User: The target is the guanine nucleotide exchange factor MSS4-like protein from Sarcoptes scabiei.

Target sequence: MAEPEEICEDPPLKFEVNDAGKNAINVYCKIPGCKSLVFLADCALLEQYERVLPIDKTETLVKRFWRIDNMYQFENVSFTQEADTKDGKIKYLACCDCEYGPIGFQDLDTKICYVACDRVCYADCSSR

Starting nanobody, numbered sequentially: EVQLVESGGGLVQAGGSLRLSCVASGISIENGVLAWYRQPPGNERDWVATIIGEKLLYADSVKGRFTVSRDNAKNTLYLQMNSLEPEDTATYYCWDLNNRIWGQGTLVTVSS

The predicted pose of the binder on its target:
């Protein structure tokens, strides 16, 4: 069978960042029909940063994150209970509306938030 | 191997009902993110409904007429379609977010 069409755009192949190195477009929840806006354009810096996330009961290495230094820049994100990891204490991030997660984590020492580039959607919610 | 197989499509008169099934194999749907899409003849694939955990999401065009559910024991996703309209004519697909797989589709034709 041919591979299905992409429902929600994957992270930009060229890291569509603006001149300040921040996301050039809005970032949305990946869940079809959710339409939750995670953060607006010009909010997050693109970083190469390796962390393991617990995805589907599997520890998965993620290598690209949107960095947000101030949690109040999020439009719709919820934070889980604290977790102790080998890299420190964190809270995982999930969609506030549909609870899809983890989509990233917050480092509790620095309060910096990291959103995995491949666990969010870059397409206009109204089109999908 | 992971597969999704839709069934239950057919010809129905406007105002009628159909229930579509999507049987999953190679994965468990219990904790999955699953959706129904439809592709009307000659048009692009449109989102219909999503189930994630206890949350149910519906396109405005089907809200109140369609109901999505799952039966974990049968590893099956359902779409109950009531008050069908000719505009609901399409091939219906189920889709699994985590594995990024589509079923082969089942055709629903609603006659006036």
């Amino acid at each position: 069978m041919a591979e299905p069409e992409e429902i929600c755009e994957d992270p930009p192949l060229k890291f569509e960042v603006n001149d300040a190195g921040k996301n050039a477009i809005n970032v949305y929840c990946k869940i079809p029909g959710c339409k939750s806006l995670v953060f607006l354009a010009d909010c997050a810096l693109l970083e190469q940063y390796e962390r393991v996330l617990p995805i589907d009961k599997t520890e998965t290495l993620v290598k690209r994150f949107w960095r947000i230094d101030n949690m109040y820049q999020f439009e719709n994100v919820s934070f889980t209970q604290e977790a102790d990891t080998k890299d420190g204490k964190i809270k995982y991030l999930a969609c506030c509306d549909c609870e899809y997660g983890p989509i990233g984590f917050q480092d509790l020492d620095t309060k910096i938030c990291y959103v995995a580039c491949d666990r969010v959607c870059y397409a206009d919610c109204s089109s999908r | 191997e992971v597969q999704l197989v839709e069934s239950g499509g057919g010809l129905v008169q406007a105002g009628g009902s159909l229930r579509l099934s999507c049987v999953a194999s190679g994965i468990s749907i219990e904790n999955g993110v699953l959706a129904w899409y439809r592709q009307p003849p000659g048009n692009e694939r449109d989102w219909v409904a999503t189930i994630i955990g206890e949350k149910l999401l519906y396109a405005d065009s089907v809200k109140g007429r369609f109901t999505v559910s799952r039966d974990n024991a049968k590893n099956t996703l359902y779409l109950q379609m009531n008050s069908l309209e000719p505009e609901d004519t399409a091939t219906y697909y189920c889709w699994d977010l985590n594995n990024r797989i589509w079923g082969q589709g089942t055709l629903v034709t609603v006659s006036s």

Advisor: All structures and binding changes here are computed predictions, not measurements.

User: The binder's Val33 touches target Ile31, and its Leu57 touches target Gly33 and Cys34. Does a variant with Val33 to Ala and Leu57 to Asp retain less affinity than the start?

Advisor: Yes, it is predicted to retain far less. No reliable pose emerges. Both edits remove hydrophobic surface, a plausible cause, but their effects can't be separated.

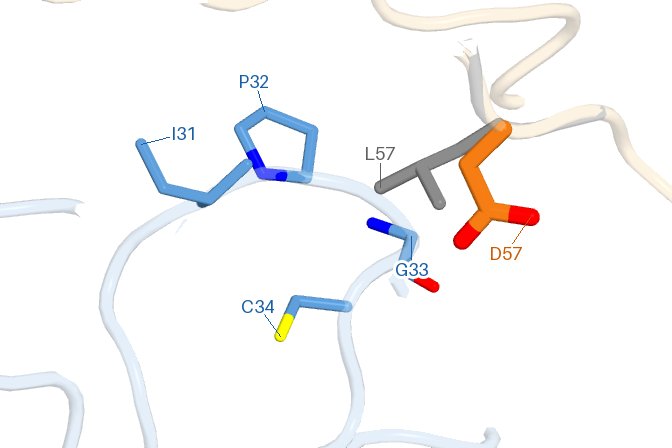
Leu57 to Asp, overlaid on the earlier pose near target Gly33 and Cys34, with the old side chain gray, the new orange and the target blue. Dashes in these pictures mark polar contacts in a single prediction; the text counts only contacts that most of the models share.

User: Binder Thr50 hydrogen-bonds to the target's Pro32 backbone, and Ile52, also in CDR2, contacts target Ile31, Cys98 and Tyr100. Is Thr50 to Asp with Ile52 to His worth synthesizing for tighter binding?

Advisor: No, it is expected to bind worse. Its placement is uncertain, though charge and polarity may suit this largely nonpolar patch poorly.

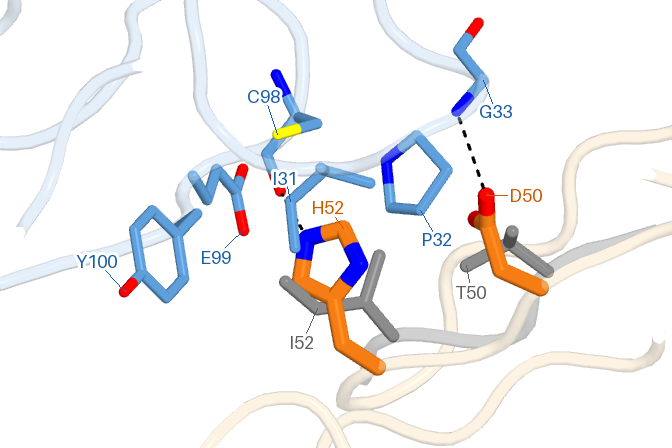
Thr50 to Asp and Ile52 to His, near target Ile31, Pro32 and Tyr100.

User: Is binding preserved, improved or reduced following Thr50 to Val alone, at that same backbone contact?

Advisor: Greatly reduced in the prediction, with no dependable pose. Valine is about threonine's size but lacks its hydroxyl, suggesting that the hydrogen bond matters.

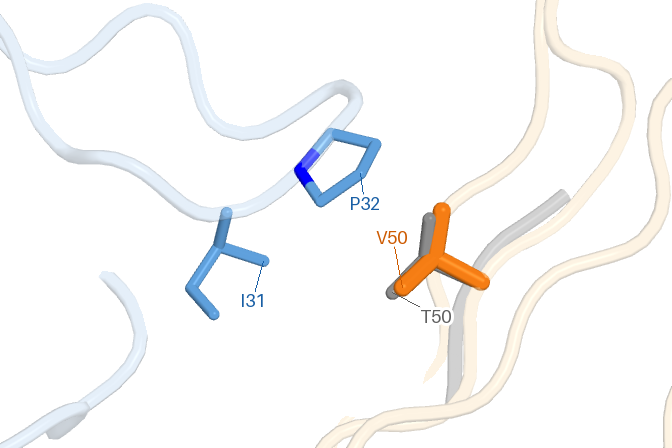
Thr50 to Val, overlaid on the earlier pose beside target Ile31 and Pro32.

User: Following Ile52 to Tyr, where the binder meets target Ile31, Cys98 and Tyr100, how does binding compare with the start?

Advisor: It is predicted to be better, making this the best design so far. The tyrosine keeps target Ile31 and Tyr100, while binder Lys55 takes over target Cys98. That may outweigh the contacts binder Trp95 and Leu97 lose with target Pro32 and Tyr100, respectively.

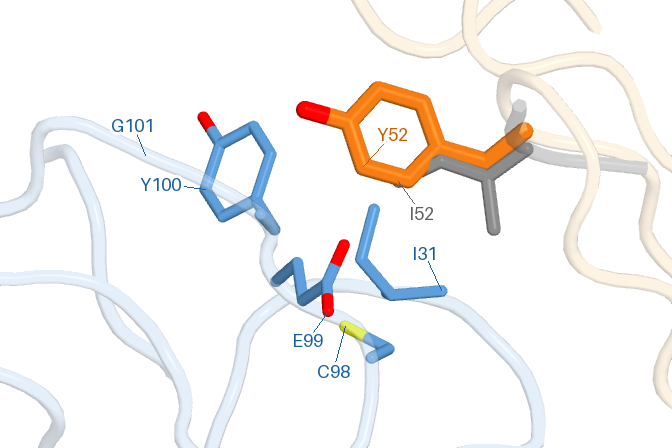
Ile52 to Tyr, among target Ile31, Cys98 and Tyr100.

User: In CDR3, Leu97 rests against target Lys30. Any binding penalty from Leu97 to Phe?

Advisor: Yes, a large predicted penalty. The ring may not fit in this setting, but there is no trustworthy pose to show why.

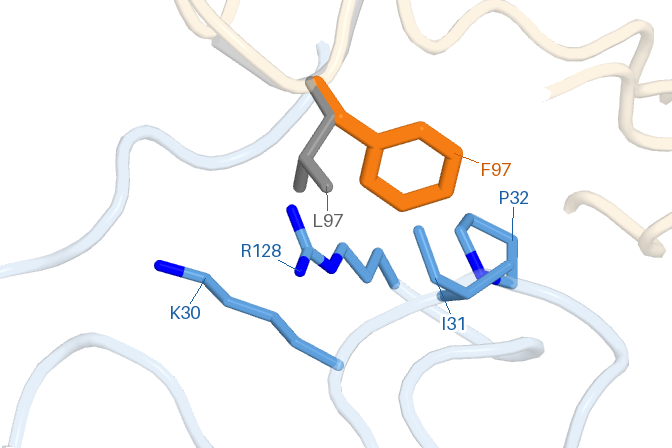
Leu97 to Phe, overlaid on the earlier pose near target Lys30 and Pro32.

User: Suppose Leu97 to Phe comes with Glu30 to Asp and Tyr52 to Ile. Binder Glu30 has no stable contact, while binder Tyr52 touches target Ile31 and Tyr100. Does this variant retain less affinity than the best design so far?

Advisor: Yes, its computed affinity is lower. The binder shifts, bringing its Phe97 onto target Ile31 and Pro32 but breaking the hydrogen bonds from its Thr50 and Tyr37 to the target backbone. Those losses may explain the drop.

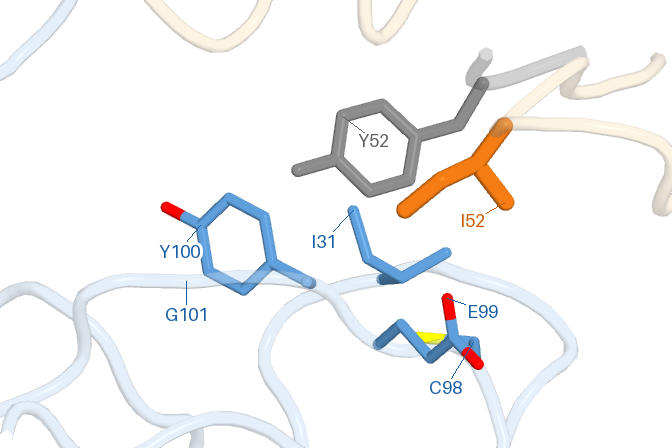
Tyr52 to Ile, beside target Ile31, Cys98 and Tyr100.

User: Binder Arg100 lies near target Lys30, and binder Tyr52 still meets target Ile31 and Tyr100. Is Tyr52 to Ile with Arg100 to Asp worth making?

Advisor: Likely so: predicted binding improves, and this becomes the best design so far. Binder Ile52 regains target Cys98, and binder Trp95 regains target Pro32. The aspartate has no persistent partner, so relief of repulsion between positive charges is the likely benefit. It is now the only difference from the start.

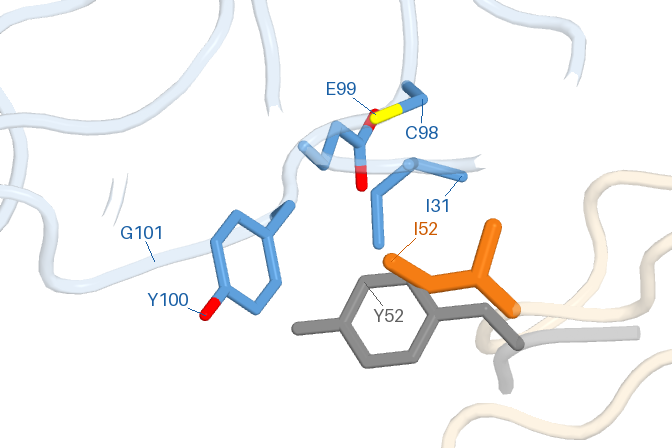
Tyr52 to Ile, facing target Ile31, Cys98 and Tyr100.

User: Is binding preserved, improved or reduced following Val33 to Tyr, Ile52 to Phe and Leu57 to Ile? Together, the old residues cover target Ile31, Gly33, Cys34, Cys98 and Tyr100.

Advisor: Reduced, as modelled. Binder Tyr33 reaches target Tyr100, but the phenylalanine loses it, and the new isoleucine loses target Cys34. The combination probably fits less snugly.

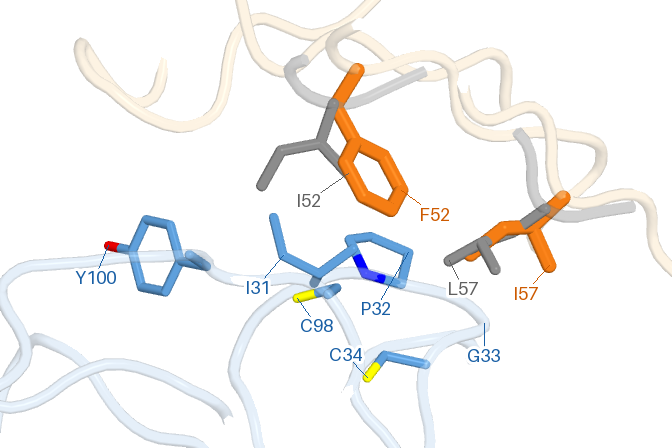
Ile52 to Phe and Leu57 to Ile, near target Ile31, Gly33 and Cys98.

User: Binder Val33 touches target Ile31, binder Gly53 has no lasting contact, and binder Leu97 now meets target Lys30, Ile31 and Tyr100. How does binding compare following Val33 to Ile, Gly53 to Asn and Leu97 to Phe?

Advisor: It is predicted to be better, and all three edits carry forward. The isoleucine adds target Tyr100, the asparagine hydrogen-bonds to the target's Cys98 backbone, and the phenylalanine adds target Pro32. Any of these could contribute. Given its earlier showings, binder Phe97 seems to depend on its surroundings.

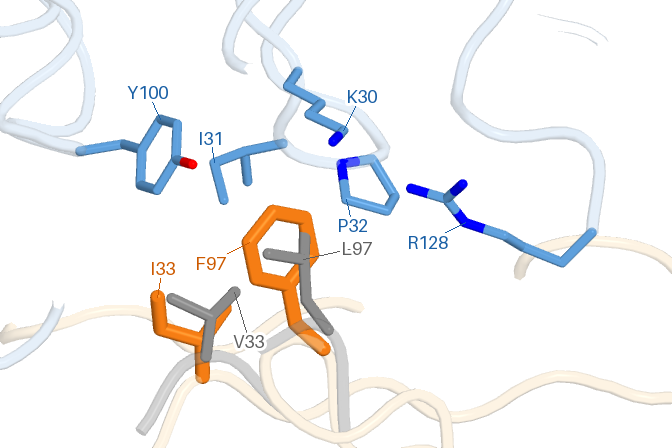
Leu97 to Phe and Val33 to Ile, with target Lys30, Ile31, Pro32 and Tyr100.

User: Binder Asn53 makes that backbone bond, and binder Trp95 lies against target Pro32 and Arg128. Any penalty from Asn53 to Gln with Trp95 to Met?

Advisor: Yes, a large computed penalty. Glutamine loses the bond and only grazes target Glu99, while methionine keeps just target Arg128. Either the longer amide or the missing ring could be responsible.

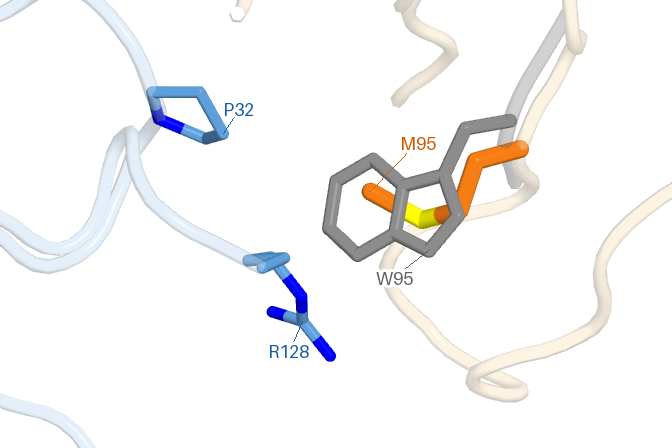
Trp95 to Met, beside target Pro32 and Arg128.

User: Binder Leu57 touches target Gly33 and Cys34, binder Phe97 covers target Lys30 through Pro32 and Tyr100, and binder Asn98 hydrogen-bonds to target Asp56. Does a variant with Leu57 to Phe, Phe97 to Gly and Asn98 to Tyr retain less affinity?

Advisor: Yes, less is predicted. The new phenylalanine adds target Cys98, but glycine makes no stable contact, and tyrosine trades the hydrogen bond for packing against target Ile55 and Asp56. The losses apparently outweigh the gains.

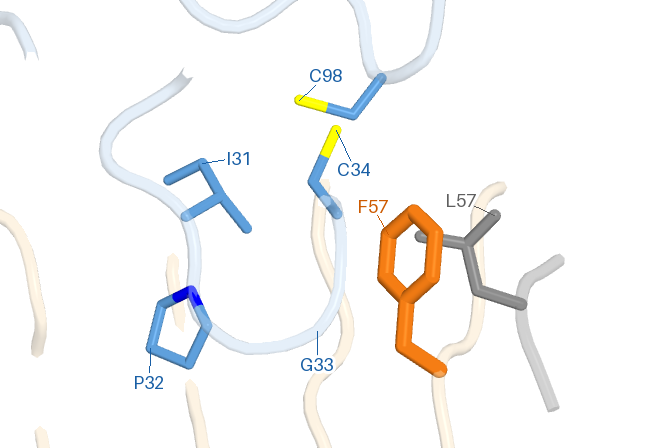
Leu57 to Phe, near target Gly33, Cys34 and Cys98.

User: Binder Thr50 and Trp95 both engage target Pro32. Is Thr50 to Phe with Trp95 to Gln worth synthesizing?

Advisor: No, it is expected to bind far worse. The pose is unresolved, but removing both the hydroxyl and the tryptophan ring plausibly loosens the hold on that proline.

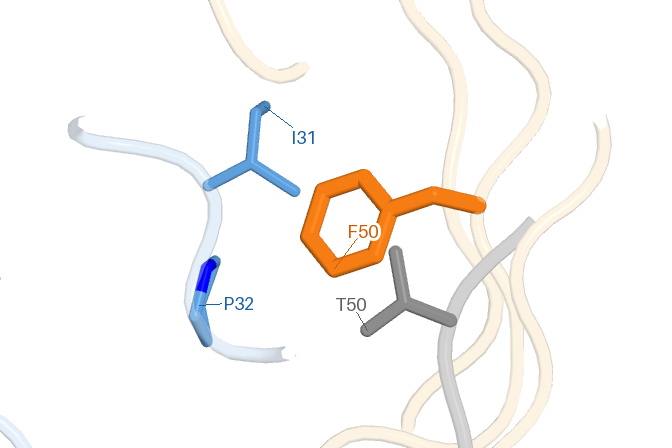
Thr50 to Phe, beside target Ile31 and Pro32.

User: Is binding preserved, improved or reduced following Thr50 to Gly, at the bond to target Pro32?

Advisor: Predicted binding is reduced. The bond disappears, binder Tyr37 stops packing against target Ser126, and binder Leu57 loses target Cys34. Threonine may therefore help seat the wider interface.

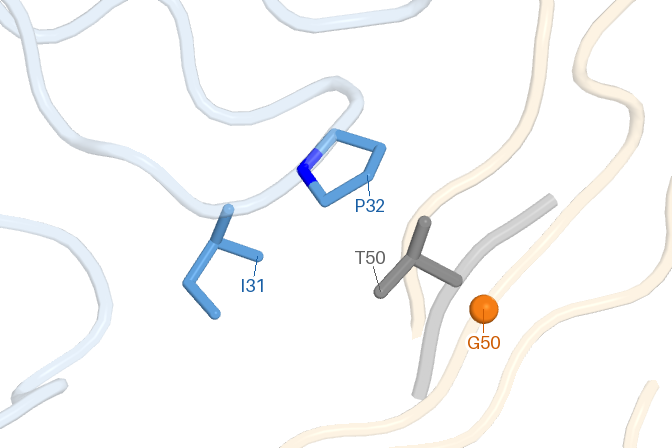
Thr50 to Gly, near target Ile31 and Pro32.

User: How does binding compare following Thr50 to Tyr, Leu57 to Ile and Asn98 to Ser? The old residues engage target Pro32 through Cys34, plus Asp56.

Advisor: It is modelled as far worse than for the best design so far. No convincing pose appears. Losing threonine again is a likely contributor, though the other edits may add to it.

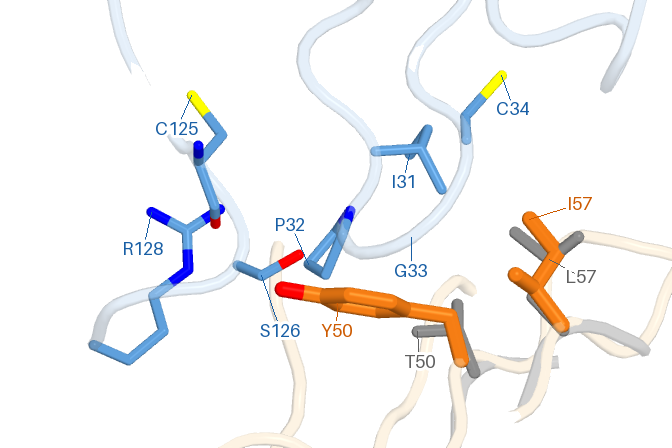
Leu57 to Ile and Thr50 to Tyr, overlaid on the earlier pose near target Pro32, Gly33 and Cys34.

User: Any penalty from Leu57 to Tyr, at the contact with target Gly33 and Cys34?

Advisor: None is predicted, and no bonus either, so leucine stays. Tyrosine keeps those contacts and adds target Cys98, suggesting room for a ring but little need for one.

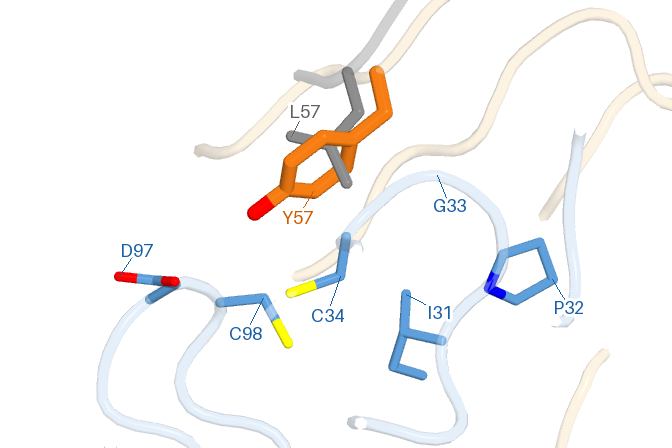
Leu57 to Tyr, alongside target Gly33, Cys34 and Cys98.

User: Binder Asn53 bonds to the target's Cys98 backbone. Does the Asn53 to Lys variant retain less affinity?

Advisor: No, predicted affinity is about the same, and asparagine stays. Lysine bonds to the target's Glu99 backbone instead, which probably compensates.

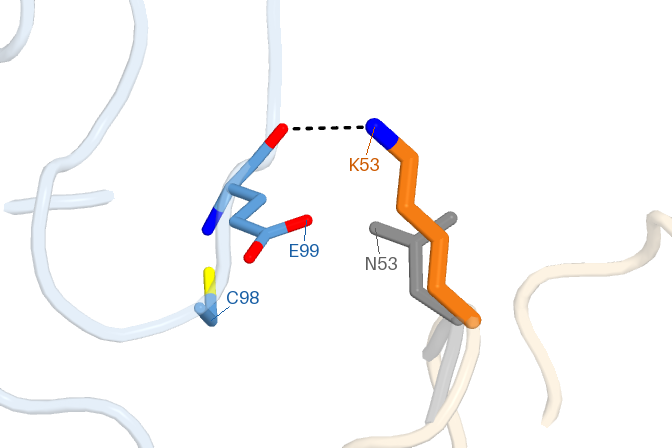
Asn53 to Lys, beside target Cys98 and Glu99.

User: Which design is best overall?

Advisor: The one carrying Val33 to Ile, Gly53 to Asn, Leu97 to Phe and Arg100 to Asp. It is predicted to bind far better than the start, with a confidently modelled interface.

Its sequence: EVQLVESGGGLVQAGGSLRLSCVASGISIENGILAWYRQPPGNERDWVATIINEKLLYADSVKGRFTVSRDNAKNTLYLQMNSLEPEDTATYYCWDFNNDIWGQGTLVTVSS

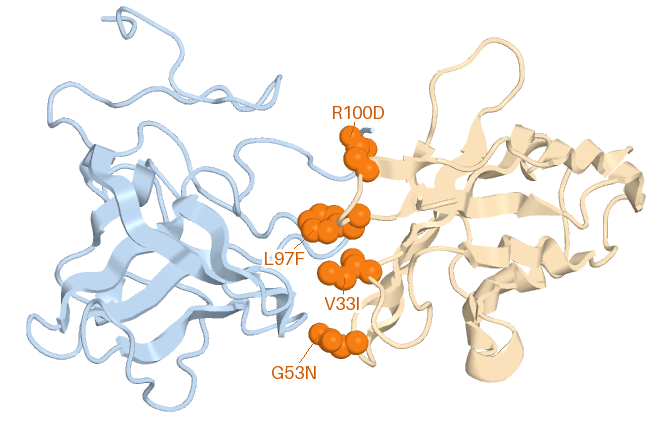
The final complex, with the target pale blue, the binder pale orange and side chains that differ from the start as orange spheres.

User: What does this target want from a binder?

Advisor: The predictions favor hydrophobic packing around target Ile31, Pro32 and Tyr100, anchored by a hydrogen bond from binder Thr50 to the target's Pro32 backbone. Every variant replacing that threonine fares worse.

On the binder, Ile33, Ile52, Trp47, Trp95 and Phe97 supply the packing, although Phe97 is favored only alongside Ile33, Asn53 and Asp100. Position 52 also accepts tyrosine in the starting design, and position 57 takes leucine or tyrosine. Position 53 suits a hydrogen-bond donor that reaches the target backbone, such as asparagine or lysine. Binder Tyr37, Lys55 and Asn98 add hydrogen bonds to target Ser126, Asp97 and Asp56, respectively.

The predictions argue against a positive charge at binder position 100, near target Lys30. Less certainly, since the evidence comes from combined edits, they also disfavor shrinking the packing residues or making them polar.